Designing an antibody Fv against V-type ATP synthase subunit F

The target was V-type ATP synthase subunit F from a Thermoprotei archaeon: MTIVAIGSDISIESLKILGARVLLVKDIENKDELAQIYSTILDSRAVIIEEELYKVVSNDLENILSTMSRPPLLIVVPNFKKPETDRLKELHERISLAIGVKLKWSK

The starting Fv, numbered sequentially along each chain, was: VH: EVQLQESGPGLVQPSQSLSITCTVSGFTDDNYASHWVRQSPGKGLEWLGVIYAQGFPIYNAAFISRLSISKDNSKSQVFFKMNSLQTNDTAIYFCVRREFNNIDQSYWGQGTLVTVSA VL: DVLMTQTPLSLPVSLGDQASISCRSSQTLLNYRGENILEWYLQKPGQSPKLLIYKASNRASGVPDRFSGSGSGTDFTLKISRVEAADLGVYYCFQLVAFPRTFGGGTKLEIK

Folding the sequences together gives this model.
């Protein structure tokens, strides 16, 4: 079972150190990238997703997942689009905490 | 109150593309899904795909290589496109709206007949 | 794909009779919350299908109380306590747990 991380900034690639596959989204308005986001989420057991991307997809996603017998677990994390070197360390710390408390955002 | 109207070509030749527009009016809920369903004498009712309010489509795998669903929120329209039609694609095509805050209702257009004939 | 099997294919009745239609799915229709994501539709001749029952047992808006749905998991039943002329047509079950969404083959309710 693979954990997938979805984000819009290159800093999300650092989650590969935790064993996650990474999907880097360049243009959330691109229909092909949107389709890839949703299909990736639906094929996964656990997904880490950047907050700003989650806001774009959350209504549709909740409506889809509510019907499923075994929906994926979602972990929503902050977007770090400021200077990237400072943010990579902070992102790693927040993901480590979120994995430890992973179910607080799940419905 | 919610009304859906399909607009399609009627007659299509084999190998050509089908485009149908569904125009939606009277809706009160922004949280919805727009489904496409067809009905034929040999296969009954077949679910083809859906597009959700934020624009996410899901397709029936049997059609995914030739089907595209999209929408234009400014015109309250949903678009269905299917390529490479064959005679067994002859059917009545319906657009269907479900509103997630009104799950006790299912809104169907009257359907548009599409005939695929040489 | 989830296979939806309806029986009977045709159900001849007299007006005022009770009617019972069965729908069986090839896998559970329970979502993660324990709800049965199963619907019943009636299609009258020349019309689009109309929703009768959602989540297996809840009547849709405007549907008379002579219609009732029951069942759970893989076996579901639609009952009509006193058939009226307006109830004639083809009944379909429809699942929304799995993709693709799938319909049953239909049951035609008709006069003897």
């Amino acid at each position: 079972m693979t954990i997938v991380a979805i984000g819009s900034d290159i800093s999300i690639e650092s989650l590969k150190i935790l064993g996650a596959r990474v999907l880097l989204v360049k243009d959330i308005e691109n229909k092909d990238e949107l389709a890839q986001i949703y299909s990736t989420i639906l094929d996964s057991r656990a997904v880490i997703i950047e907050e700003e991307l989650y806001k774009v997809v959350s209504n549709d996603l909740e409506n889809i997942l509510s019907t499923m017998s075994r929906p994926p677990l979602l972990i929503v994390v902050p977007n770090f689009k400021k200077p990237e070197t400072d943010r990579l360390k902070e992102l790693h710390e927040r993901i480590s905490l979120a994995i430890g408390v992973k179910l607080k955002w799940s419905k | 109150e919610v009304q859906l109207q399909e607009s399609g070509p009627g007659l299509v030749q084999p190998s050509q593309s089908l485009s149908i527009t569904c125009t939606v009016s009277g809706f009160t809920d922004d949280n919805y899904a727009s489904h496409w369903v067809r009905q034929s004498p040999g296969k009954g009712l077949e679910w083809l795909g859906v597009i959700y309010a934020q624009g996410f489509p899901i397709y029936n795998a049997a059609f995914i290589s030739r089907l595209s669903i999209s929408k234009d929120n400014s015109k309250s329209q949903v678009f269905f496109k299917m390529n490479s039609l064959q005679t067994n694609d002859t059917a009545i095509y319906f657009c269907v709206r479900r509103e997630f805050n009104n799950i006790d209702q299912s809104y169907w257009g009257q359907g548009t007949l599409v005939t695929v004939s040489a | 794909d989830v296979l939806m099997t309806q029986t009977p294919l045709s159900l001849p009745v007299s007006l005022g009779d009770q009617a019972s239609i069965s729908c069986r799915s090839s896998q559970t229709l329970l979502n993660y919350r324990g709800e049965n994501i199963l619907e019943w539709y009636l299609q009258k001749p020349g019309q689009s299908p109309k929703l009768l029952i959602y989540k297996a047992s809840n009547r849709a808006s405007g549907v008379p109380d002579r219609f009732s749905g029951s069942g759970s998991g893989t076996d579901f039943t639609l009952k009509i306590s006193r058939v009226e002329a307006a109830d004639l047509g083809v009944y379909y079950c429809f699942q929304l747990v799995a993709f693709p969404r799938t319909f049953g083959g239909g049951t035609k309710l008709e006069i003897k």

All structures and binding effects here were computed, and none has been tested by experiment.

Round 1 changed F to L at position 56 and F to Y at 100 in VH, and N to R at 31 and V to D at 97 in VL. F56 had rested against target A35, Y38, L42 and I64, and F100 against target N63. N31 had hydrogen-bonded to the target S66 backbone, while V97 grazed the adjoining loop. The variant ranked far below the start and could not be placed reliably. Shrinking a hydrophobic contact and adding charges may both have hurt.

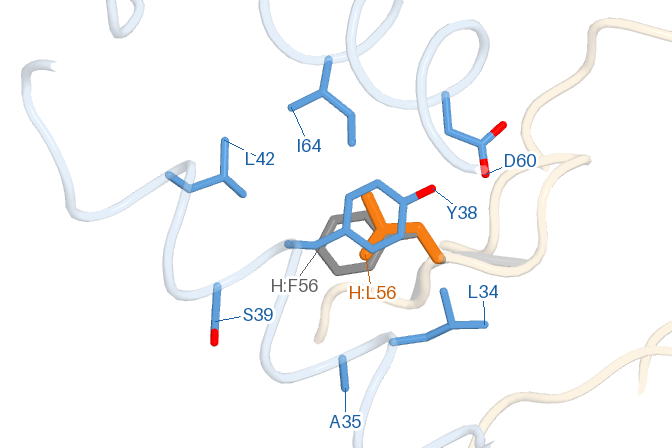
VH F to L at 56, overlaid on the earlier pose near target A35, Y38, L42 and I64, with the old side chain gray, the new orange and the target blue. In every panel, a dashed line is a polar contact in that particular model; only those that persist from model to model count as bonds in the text.

Round 2 changed Y to K at VH position 52 and F to E at VL 99. Both rings had touched target I64, and Y52 also met target D60 and N63. Predicted affinity fell sharply, and no dependable pose emerged. Charged groups probably made poor covers for the nonpolar I64.

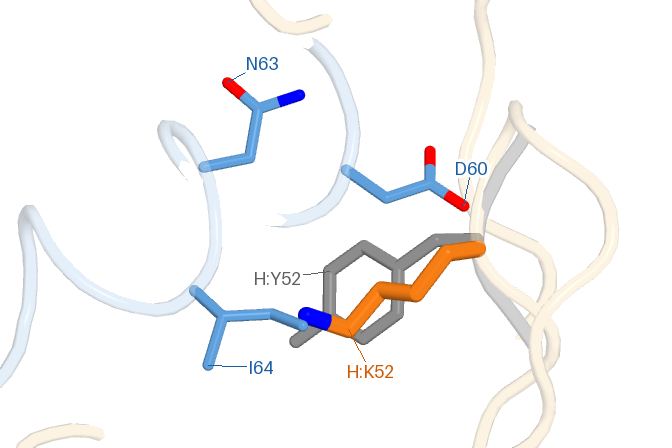
VH Y to K at 52, overlaid on the earlier pose near target D60, N63 and I64.

Round 3 changed A to I at VH position 33, which had no lasting contact, and L to F at VL 96, whose backbone hydrogen-bonded to target T67. This was a better predicted binder and became the working design. I33 reached target N63, and F96 kept the bond while also leaning on T67. The added packing apparently outweighed hydrogen bonds lost from VH N31 and Q54.

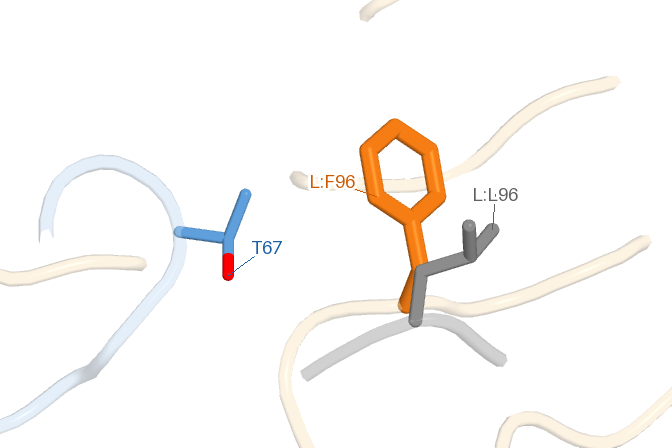
VL L to F at 96, beside target T67.

Round 4 made four VH changes: Q to L at position 54, E to V at 99, F to G at 100 and I to P at 103. Q54 had contacted target D60 and F100 target N63; the other two had no steady partner. Predicted affinity increased, and all four were kept. L54 retained the backbone bond to D60 and settled against target L34, V56 and V57, a nonpolar patch that plausibly suited leucine. G100 only brushed N63, but VH N101 gained hydrogen bonds to target N63 and S66.

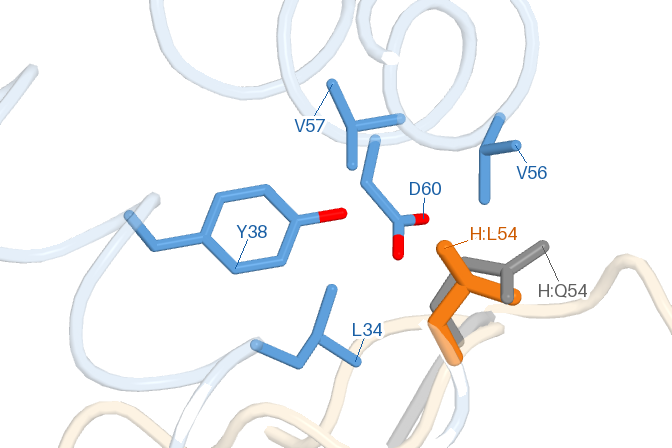
VH Q to L at 54, among target L34, V56, V57 and D60.

Round 5 changed S to D at VH position 34, which lacked steady contacts, and F to Y at VH 56, which lay against target A35 and Y38. The pair ranked higher and was carried forward. Y56 kept those partners, and D34 found none. VH N31 regained its bond to target N63, while VH N101 and VL L30 lost their hydrogen bonds to the target. These exchanges did not clearly explain the gain.

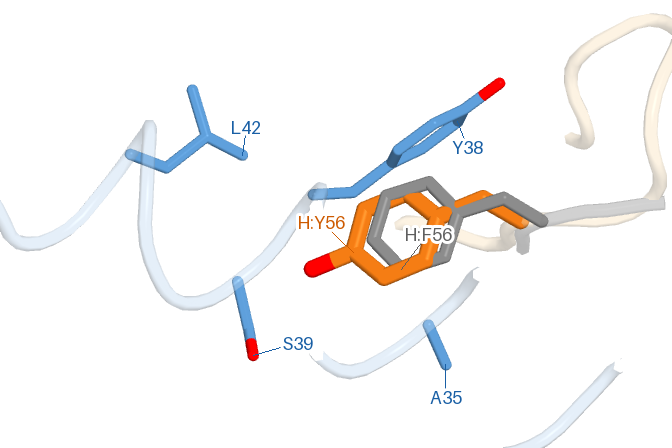
VH F to Y at 56, near target A35, Y38 and L42.

Round 6 changed N to V at VH position 31 and I to T at VH 33. N31 had touched target N59 and hydrogen-bonded to target N63, which I33 also contacted. By the model, the variant was far less likely to bind, and its position was uncertain. Valine has no side-chain hydrogen bonding and threonine offers less nonpolar surface, so the hold on N63 probably suffered.

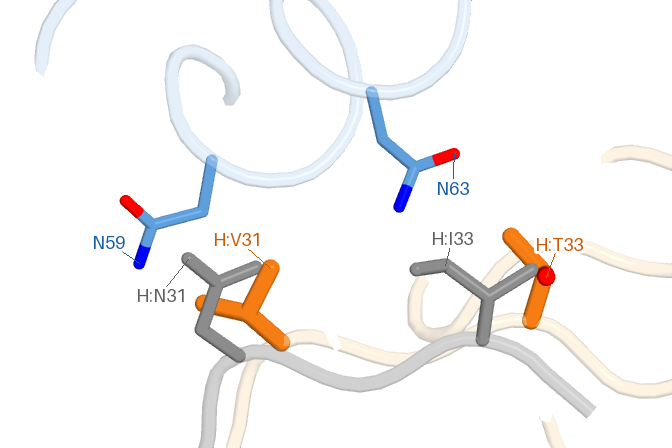
VH N to V at 31 and I to T at 33, near target N59 and N63.

Round 7 changed Y to L at VH position 56, beside target A35 and Y38, and L to Y at VL 30, which skimmed target S69. The result was a much poorer predicted binder. Both new residues kept the same partners, leaving the drop unexplained, although round 1 also hinted that leucine could not replace a ring at 56.

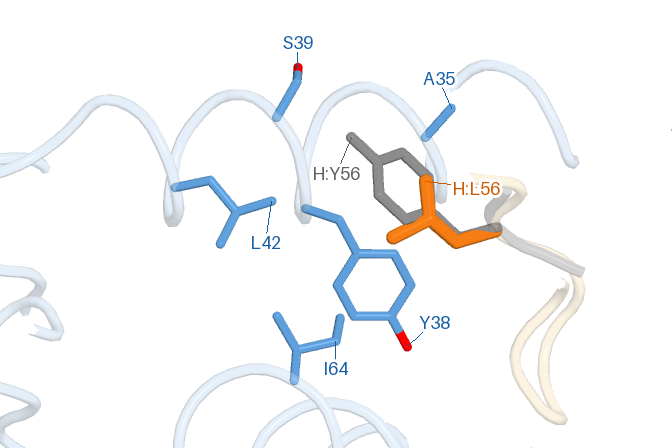
VH Y to L at 56, near target A35, Y38 and L42.

Round 8 changed Y to R at position 52 and N to F at 101 in VH, and Y to R at 32 and I to P at 37 in VL. Y52 had covered target D60, N63 and I64, and N101 lightly met target E62 and N63. Y32 had lain against target S66 and P71, and I37 against target T67. The design ranked far lower. It bound differently in the model, with R52 forming a salt bridge to target E62, F101 meeting target S66 through M68, and R32 near target Y38. Losing both tyrosines may have undermined the original arrangement.

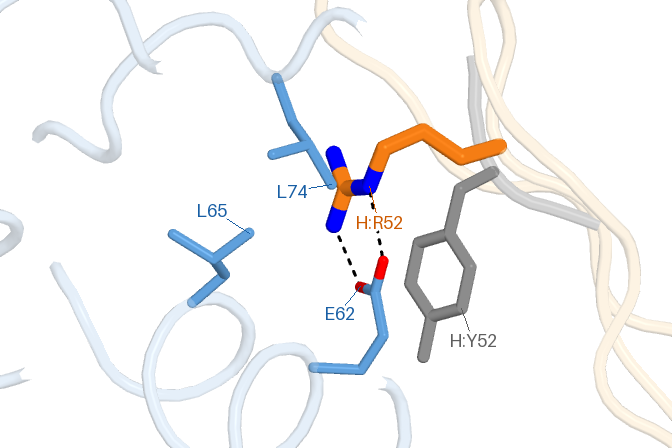
VH Y to R at 52, with the old binder overlaid on the new pose, near target E62, L65 and L74.

Round 9 changed N to K at VH position 101 and, in VL, N to I at 31, R to G at 33 and F to G at 96. N101 had made only glancing contact, but N31 bonded to target S66, R33 formed a salt bridge with target E62, and F96 lay on target T67. Predicted affinity decreased steeply, with no credible placement. Removing three interacting VL side chains together was the likely cause.

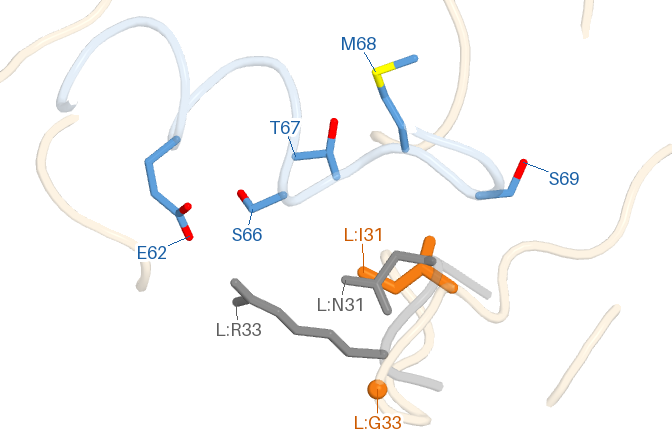
VL N to I at 31 and R to G at 33, overlaid on the earlier pose near target E62, S66 and T67.

Round 10 changed Y to F at VH position 56, next to target A35 and Y38, and I to F at VL 37, next to target T67. This was expected to be a weaker binder. F56 additionally reached target L42 and I64, and F37 still met T67, but VL F96 lost its backbone bond there. The larger ring at 37 may have disturbed that bond, or the hydroxyl at 56 may have mattered.

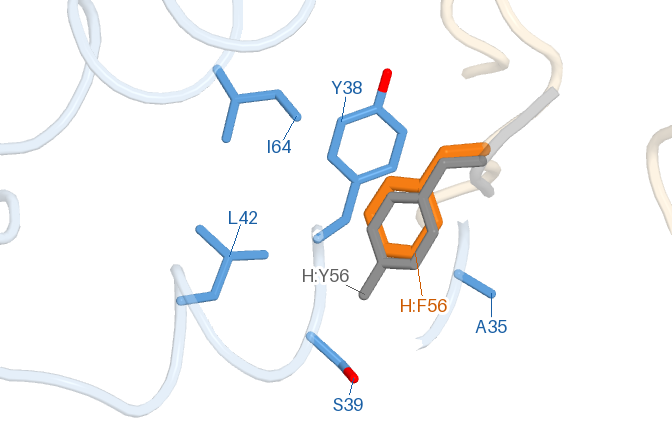
VH Y to F at 56, near target A35, Y38, L42 and I64.

Round 11 changed L to M at VH position 54, in the target L34, V56 and V57 patch, and Y to G at VL 32, against target S66 and P71. The variant ranked lower. Backbone bonds to target D60 and M68 survived, but M54 missed V57 and G32 lost the ring's contacts, suggesting that side-chain fit mattered too.

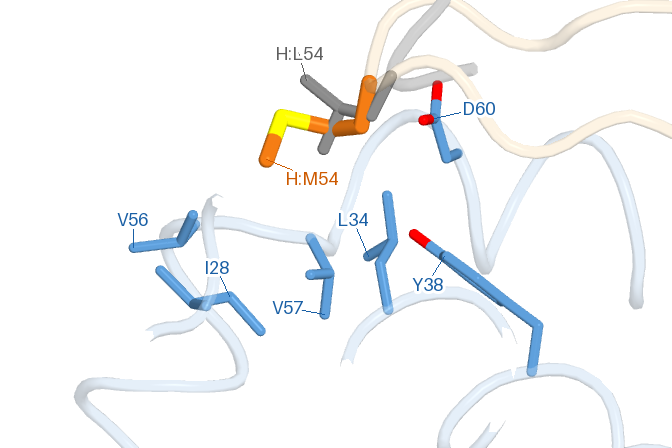
VH L to M at 54, among target L34, V56, V57 and D60.

Round 12 changed Y to Q at VH position 52, over target D60, N63 and I64, and R to L at VL 101, just within reach of target T67. The model judged binding far less likely and settled on no reliable pose. Neutral glutamine fared badly like lysine and arginine, pointing to a need for the ring, although each had accompanied other changes.

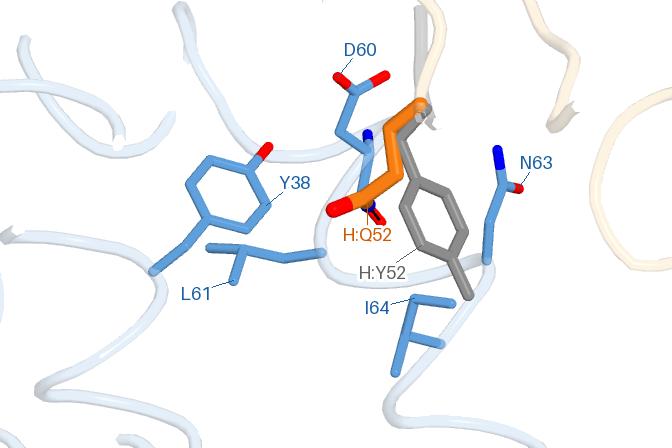
VH Y to Q at 52, near target D60, N63 and I64.

Round 13 changed N to M at position 31 and A to H at 53 in VH, and N to L at 31 and I to H at 37 in VL. The asparagines had hydrogen-bonded to target N63 and S66 respectively, the A53 backbone to target D60, and I37 had touched target T67. This was a far poorer predicted binder, with an unresolved pose. Nonpolar replacements could not make the asparagines' side-chain bonds, which probably contributed.

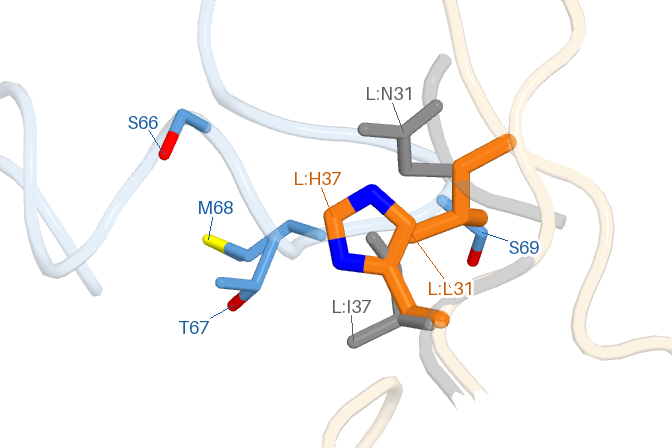
VL N to L at 31 and I to H at 37, overlaid on the earlier pose near target S66 and T67.

Round 14 changed Y to T at position 32, I to L at 33 and S to A at 106 in VH, and V to T at VL 97. I33 had rested on target N63, which Y32 grazed; V97 skimmed target T67 through S69, and S106 had no steady contact. Expected to be a stronger binder, this became the working design. L33 stayed on N63, T32 brushed target D60 and T97 remained peripheral, so the contacts offered no clear reason.

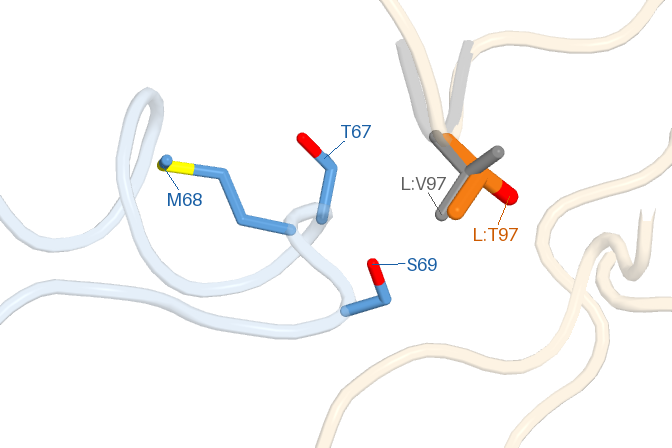
VL V to T at 97, beside target T67, M68 and S69.

Round 15 changed A to S at position 53 and P to T at 57 in VH, and F to L at 96 and T to V at 97 in VL. A53 had bonded through its backbone to target D60, F96 had rested on target T67, T97 had grazed the loop, and P57 had no steady partner. Predicted affinity decreased. S53 added a hydrogen bond to D60, but L96 kept only the backbone bond to T67. As in round 3, the ring at 96 seemed useful.

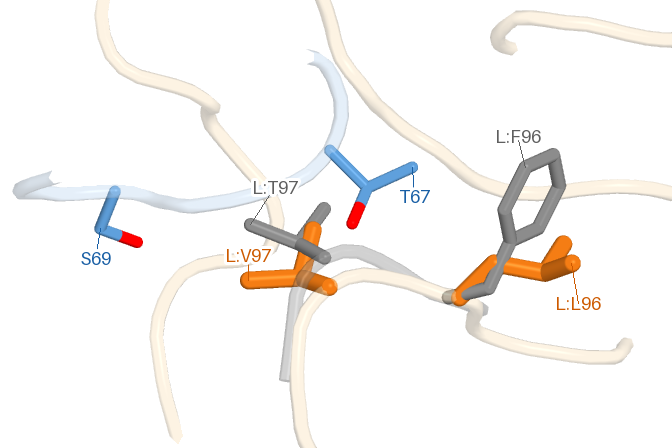
VL T to V at 97 and F to L at 96, near target T67 and S69.

The best design was that of round 14, combining the changes of rounds 3, 4, 5 and 14. It ranked far above the start, with a confidently modeled interface: VH: EVQLQESGPGLVQPSQSLSITCTVSGFTDDNTLDHWVRQSPGKGLEWLGVIYALGYPIYNAAFISRLSISKDNSKSQVFFKMNSLQTNDTAIYFCVRRVGNNPDQAYWGQGTLVTVSA VL: DVLMTQTPLSLPVSLGDQASISCRSSQTLLNYRGENILEWYLQKPGQSPKLLIYKASNRASGVPDRFSGSGSGTDFTLKISRVEAADLGVYYCFQFTAFPRTFGGGTKLEIK

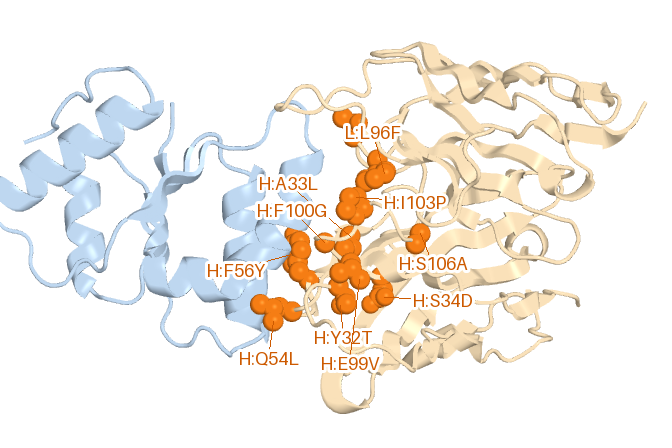
The final complex, with the target pale blue, the binder pale orange and side chains differing from the start as orange spheres.

Although no change was tested alone, the predictions favored a clear pattern. In VH, they favored tyrosine at 52 over target D60, N63 and I64, leucine at 54 against target L34, V56 and V57, and an aromatic ring, preferably tyrosine, at 56 against target A35, Y38 and L42. Target N63 was best served by asparagine at VH 31 and leucine or isoleucine at VH 33, while the backbone at VH 53 and 54 held target D60.

In VL, they favored asparagine at 31 for the target S66 backbone, tyrosine at 32 against target S66 and P71, arginine at 33 opposite target E62, and I37 and F96 around target T67. They disfavored removing the rings at VH 52 and 56 or VL 32 and 96, and replacing either N31.